Researcher: An arginine stands on a strand of the target, the ribonuclease VapC from Gemmatimonadota, between a glutamate and a patch of nonpolar side chains. An 85-residue minibinder is modelled against this site.

The target sequence is: MIVYAESSAVLAWLLGEARGDEVAQALGGAERIVASDLTLVECERVLIRAWSSGLLSEAARADQGAHLSRAAARWTILTLDEAVTERARRPFPLEPVRTLDALHLACALVARSAAPDVAVLSLDQHVLENATRLGFEVLP

The starting binder is: MDTDALERALARALRRLARLGSLAVTSANARREFEAVYRRFRGRFSIAEFRDAVDRVANPPGASGLAQRLGLFAWAFLRDELRRQ

A model of the two together, with the target as the first chain:
């Protein structure tokens, strides 16, 4: 199974949140993990925000950023090219959809064009509901 | 195992597809390119070795997102070939 990892799931895994173990199991069961530049940007922006607000030390922010980079080096990272952005400009089954969620769903659709068994891994309920309506298997 | 010739052929296939532009790349034309490489080199490498070569060519550190997307098509083609065997 190919898994598209949306930012909420990657963050839960990276930061060791309560549902992070469910995400880790889903990532470990995947034959191939797909994410996007958006996933990486969102995760790094969360780390920066946690550091600037005093929740993380600089060393912890750097350590978590390095952990993400090492994991992502083994993933397929999609860019937000014309195939993605053109799809994101069209409606999804359960509007309204936030711009960042639309970009994730479009990336998942682009990944599915390569392989029909792409599942969407997310902890964001609205992302999961739209993915289900688009015919994706959802995880965790 | 010497994978240089395979990797060069994969890199050429990626460059041909990239010249089309991201909107013009389809499942059909991407798979056709990778199938041609597979046929040229099958019998010399296992499917696992093909997939490792795809990862090295399409997914090195700093690879473009288009290259990585094209590599996903190649990876999926090879998985389908493995399942047929």
């Amino acid at each position: 199974m190919i898994v598209y990892a949306e930012s909420s799931a990657v963050l839960a895994w990276l930061l060791g949140e309560a549902r992070g173990d469910e995400v880790a199991q889903a990532l470990g069961g995947a034959e191939r993990i797909v994410a996007s530049d958006l996933t990486l940007v969102e995760c790094e922006r969360v780390l920066i925000r946690a550091w600037s607000s005093g929740l993380l030390s600089e060393a912890a922010r750097a350590d978590q950023g390095a952990h993400l980079s090492r994991a992502a080096a083994r993933w397929t990272i999609l860019t937000l090219d014309e195939a993605v952005t053109e799809r994101a400009r069209r409606p999804f089954p359960l509007e309204p959809v936030r711009t960042l969620d639309a970009l994730h769903l479009a990336c998942a659709l682009v990944a599915r064009s390569a392989a029909p068994d792409v599942a969407v891994l997310s902890l964001d309920q609205h992302v999961l509901e739209n993915a289900t309506r688009l015919g994706f298997e959802v995880l965790p | 195992m010497d994978t240089d010739a395979l990797e060069r052929a994969l890199a050429r296939a990626l460059r041909r597809l990239a010249r089309l532009g991201s909107l013009a790349v389809t499942s059909a034309n991407a798979r056709r390119e990778f199938e041609a490489v597979y046929r040229r080199f099958r019998g010399r490498f296992s499917i696992a070795e093909f997939r490792d070569a795809v990862d090295r060519v399409a997914n090195p550190p700093g690879a473009s997102g288009l290259a990585q997307r094209l590599g996903l098509f190649a990876w999926a083609f090879l998985r389908d070939e493995l399942r047929r065997q």

How do they meet?

Modeller: Mainly through the binder's fourth helix, which lies across that patch and reaches the arginine, R32. The structures and binding effects are all computed predictions and may be mistaken.

Researcher: The first candidate changes the binder's D to E at position 55 and R to A at position 69. D55 forms a salt bridge with target R32, while R69 touches target L78 and V110 and pairs with D81. What happens?

Modeller: Predicted affinity falls, and the candidate has no reliable placement on the target. Alanine cannot match arginine's reach or charge, but either substitution could be responsible.

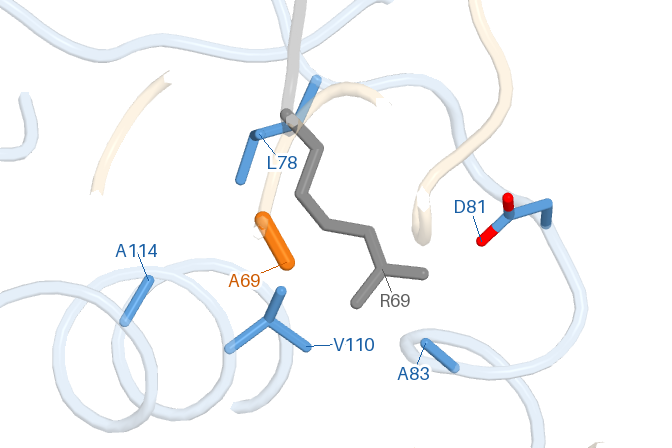
R to A at binder position 69 near target L78, D81 and V110, with the old side chain gray, the new one orange and target residues blue. Each close-up shows one of several predicted models, with close polar atoms joined by dashes; a bond that most other predictions lack is treated as absent in the text.

Researcher: What about F to W at position 73 with R to Y at position 79? F73 rests against target S113 and A114, and R79 touches target I2 and forms salt bridges with E31 and D117.

Modeller: The pair is predicted to be severely damaging, and the binding geometry becomes uncertain. Tyrosine lacks the charge for those bridges, and tryptophan may be too bulky. The starting binder remains the parent sequence.

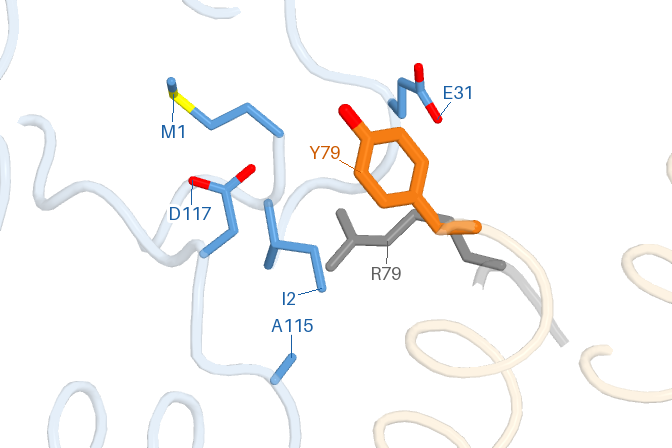
R to Y at position 79, with target I2, E31 and D117.

Researcher: And A to M at position 30? This alanine, in the second helix, has no lasting target contact.

Modeller: Predicted affinity rises sharply, and this becomes the parent sequence. M30 reaches target A114, probably extending the nonpolar interface. Nearby contacts shift too: binder Q68 moves its side-chain contact from target I77 to L78 and adds a hydrogen bond to the T79 backbone. Binder L72 gains target T76, while R69 lets go of target L78 and D81.

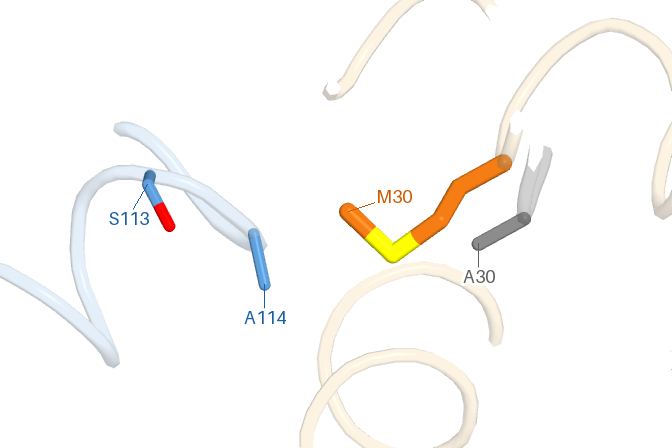
A to M at position 30, with target S113 and A114.

Researcher: Next is L to E at position 23. This loop leucine lies against target E82, A83 and E86.

Modeller: It is predicted to bind worse. The new glutamate gives up that packing and sits close to target E82, where like charges probably repel. Binder F73 also loses target A114.

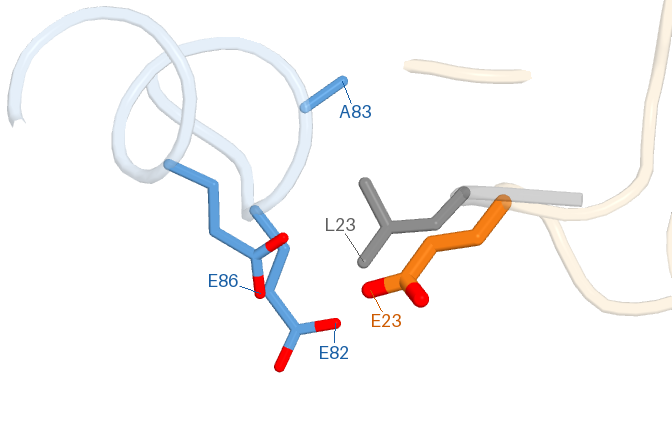
L to E at position 23, with target E82, A83 and E86.

Researcher: Suppose it is L to M at position 23, with S to F at position 64, a loop serine that only grazes target T79?

Modeller: The predicted effect is negative. M23 keeps the leucine's contacts and F64 settles against target T79, but binder Q68 loses its hydrogen bond to that residue's backbone and its contact with L78. The ring may crowd Q68, although the substitutions cannot be judged separately.

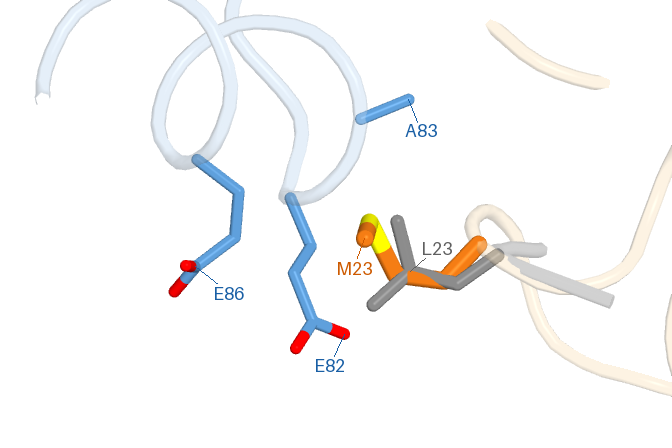
L to M at position 23, with target E82, A83 and E86.

Researcher: How about E to K at position 35 and W to Y at position 75? E35 makes no stable contact, whereas W75 covers target I2, E31 and R32.

Modeller: Predicted affinity decreases. Y75 keeps target I2 and R32 but loses E31, so the smaller ring may cover this surface less well. K35 finds no partner, though its reversed charge could also matter.

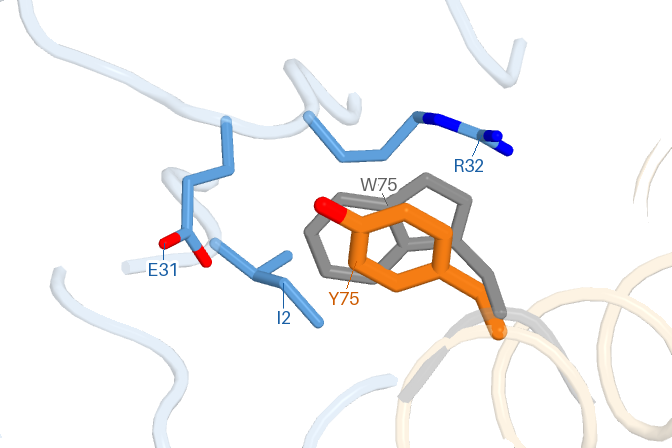
W to Y at position 75, with target I2, E31 and R32.

Researcher: What does L to R at position 23 do, given the leucine's contacts with target E82, A83 and E86?

Modeller: It is predicted to be damaging. Despite its complementary charge, arginine only brushes target E82, and the lost packing is the likely cost.

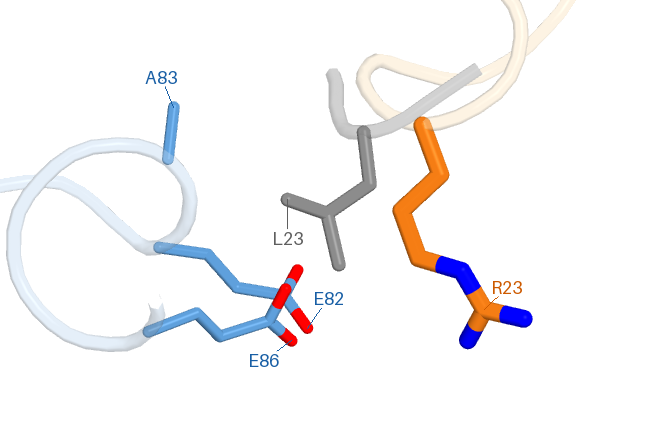
L to R at position 23, with target E82, A83 and E86.

Researcher: Now take N to D at position 29 with D to E at position 55. N29 has no persistent target contact, and D55, in the third helix, pairs with target R32.

Modeller: This candidate is predicted to bind better, and both substitutions join M30 in the parent sequence. E55 keeps the salt bridge, and D29 stays clear of the target. Glutamate's extra length may suit the bridge, but the contacts do not show which substitution helps. The result does make alanine at position 69 the likelier problem in the first candidate.

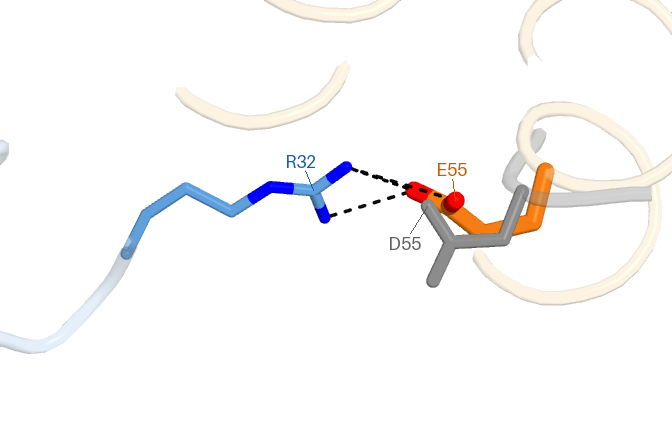
D to E at position 55, with target R32.

Researcher: What follows from E to I at position 55 and R to V at position 83? The old residues form salt bridges with target R32 and E31, respectively.

Modeller: Predicted affinity falls steeply. Neither nonpolar replacement holds a contact with the target. Losing the charge pairs is the probable cause, though their shares are unknown.

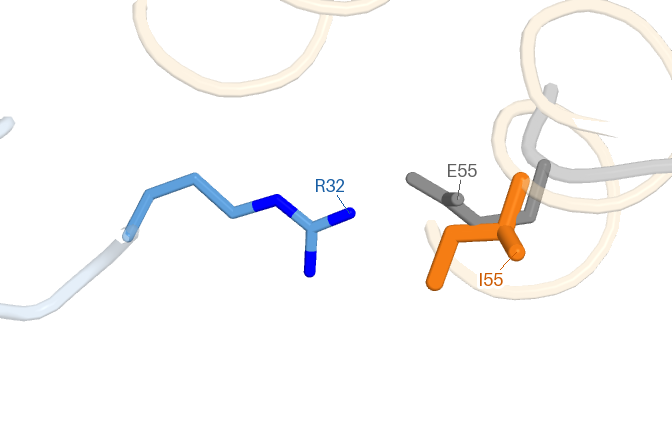
E to I at position 55, with target R32.

Researcher: How does L to R at position 23 fare in this parent sequence? The leucine still touches target E82, A83 and E86.

Modeller: The predicted effect is negative. This time arginine lies against target E82 and forms salt bridges with both E82 and E86, but it misses A83. Exposed charge pairs compete with water and may not repay the loss of leucine's fit.

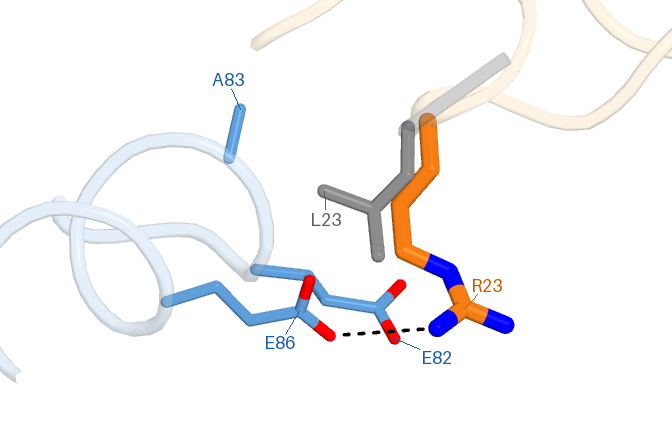
L to R at position 23, with target E82, A83 and E86.

Researcher: Consider S to G at position 27 with E to D at position 55. S27 lightly touches target S113, and E55 pairs with target R32.

Modeller: Predicted affinity decreases. D55 still makes the bridge, while G27 loses the light contact. Glycine may loosen the second helix, or the shorter acid may reach less comfortably.

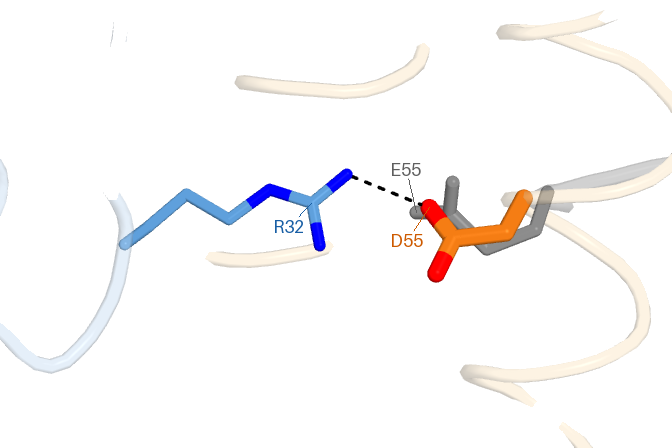
E to D at position 55, with target R32.

Researcher: And E to Q at position 55, again the partner of target R32, with A to L at position 63, a loop residue that skims target T79?

Modeller: The candidate is predicted to bind much worse. Q55 offers target R32 a neutral hydrogen bond in place of the salt bridge. L63 still only skims T79, and binder Q68 loses its hydrogen bonds to the backbone of target I77 and T79. Either loss could contribute, and new hydrogen bonds elsewhere apparently do not compensate.

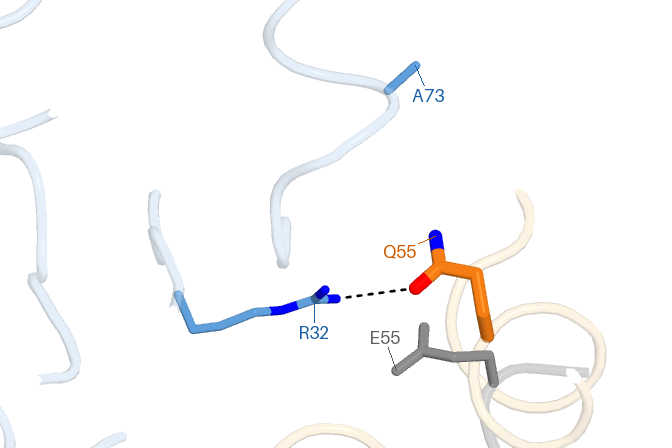
E to Q at position 55, with target R32 and A73.

Researcher: What about L to S at position 72? This fourth-helix leucine nestles against target V34 and A111.

Modeller: That substitution alone is predicted to be highly damaging, and no dependable binding arrangement emerges. A small polar serine would probably leave a gap in the middle of the nonpolar patch.

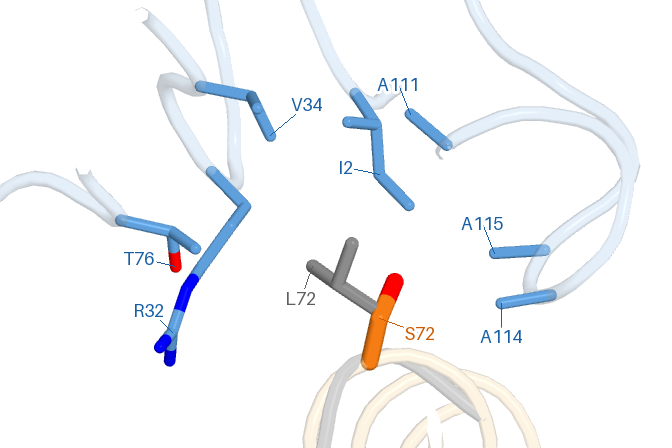
L to S at position 72, laid onto the parent sequence's pose, with target V34, T76 and A111.

Researcher: And R to P at position 69, where the arginine now touches target V110?

Modeller: Predicted affinity falls. P69 touches target L78 instead, binder Q68 loses its hydrogen bonds to the target backbone, and binder L23 loses target A83. Proline lacks a backbone NH and may distort the fourth helix. Like alanine, it also lacks arginine's reach.

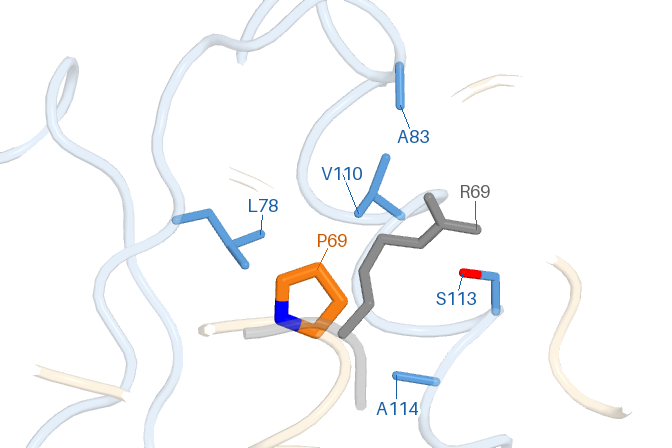
R to P at position 69, with target L78 and V110.

Researcher: What happens with L to W at position 72 and W to I at position 75? L72 meets target V34 and A111, and W75 spans target I2, E31 and R32.

Modeller: The predicted effect is strongly negative, and the binder's position on the target is left unresolved. Both replacements are hydrophobic, so shape is the likely issue: tryptophan may overfill the leucine's space, and isoleucine may cover too little.

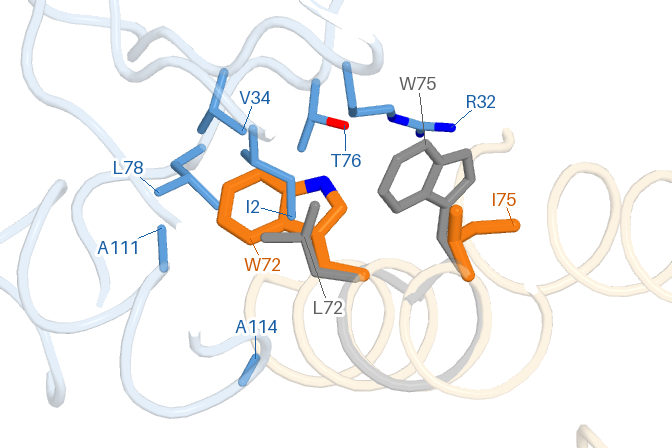
L to W at position 72 and W to I at position 75, laid onto the parent sequence's pose, with target I2, R32, V34 and A111.

Researcher: Take L to Y at position 23 and W to E at position 75. The leucine touches target E82, A83 and E86, and the tryptophan target I2, E31 and R32.

Modeller: Predicted affinity decreases greatly. Y23 keeps the leucine's contacts. E75 forms a salt bridge with target R32 but abandons I2 and E31, and binder R83 loses its bridge to E31. The missing ring is a plausible cause, though tyrosine may share the blame.

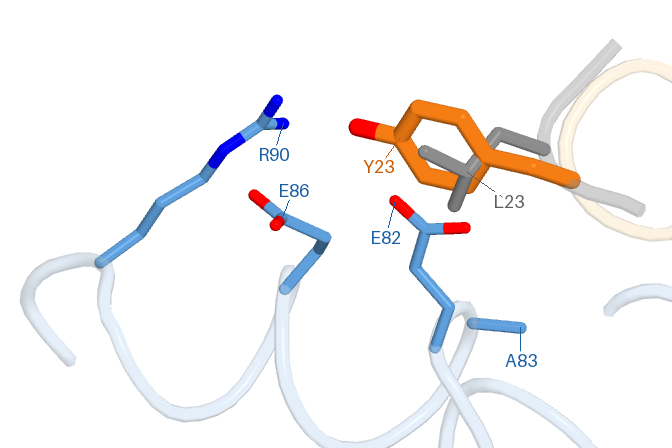
L to Y at position 23, with target E82, A83 and E86.

Researcher: What if L to Y at position 23 comes with W to H at position 75, replacing the same residues at the same contacts?

Modeller: It is predicted to bind far worse than the parent sequence. Y23 and H75 touch the same target residues as leucine and tryptophan, so the contacts alone do not explain this. Histidine may bury less nonpolar surface, or tyrosine may fit poorly.

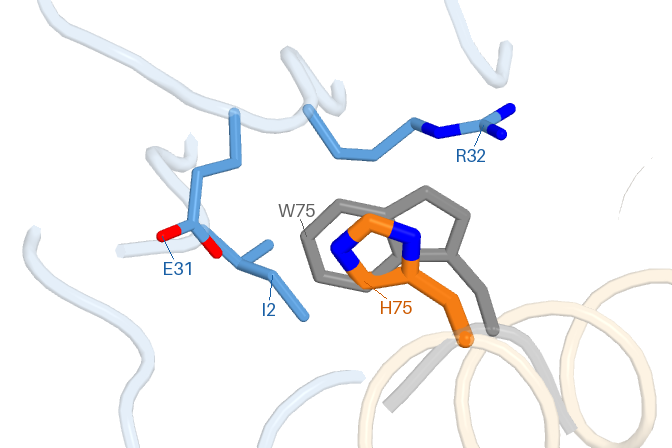
W to H at position 75, with target I2, E31 and R32.

Researcher: Which design is best overall?

Modeller: The one carrying N to D at position 29, A to M at position 30 and D to E at position 55. It is predicted to bind much better than the starting binder, and its interface is modelled with confidence.

Its sequence is: MDTDALERALARALRRLARLGSLAVTSADMRREFEAVYRRFRGRFSIAEFRDAVERVANPPGASGLAQRLGLFAWAFLRDELRRQ

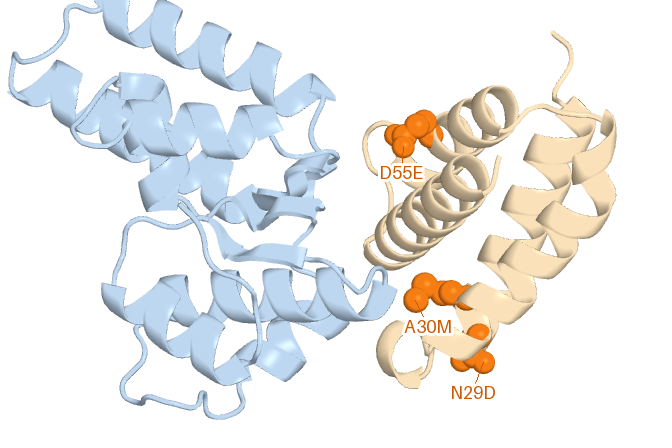
The final complex, with the target pale blue, the binder pale orange and side chains that differ from the start as orange spheres.

Researcher: So what does this target want from a binder?

Modeller: The predictions favor a nonpolar center with matched charges around it. In the center, they favor binder L72 against target V34 and A111, the broad ring of W75 over target I2, E31 and R32, and M30 alongside F73 at target A114. The support is most direct for M30 and L72, each examined by a single substitution.

At the edges, they favor an acid at binder position 55 facing target R32, possibly glutamate over aspartate, with binder R79 paired to target E31 and D117, and R83 to E31. They also favor keeping binder Q68 bonded to the backbone of target I77 and T79, R69 against target V110, and L23 against target E82, A83 and E86.

They disfavor either charge at position 23, proline at 69 and serine at 72. Less certainly, since these substitutions come in pairs, they disfavor shrinking the side chain at 75, adding bulk at 63, 64, 72 or 73, and removing the charge at 55, 79 or 83.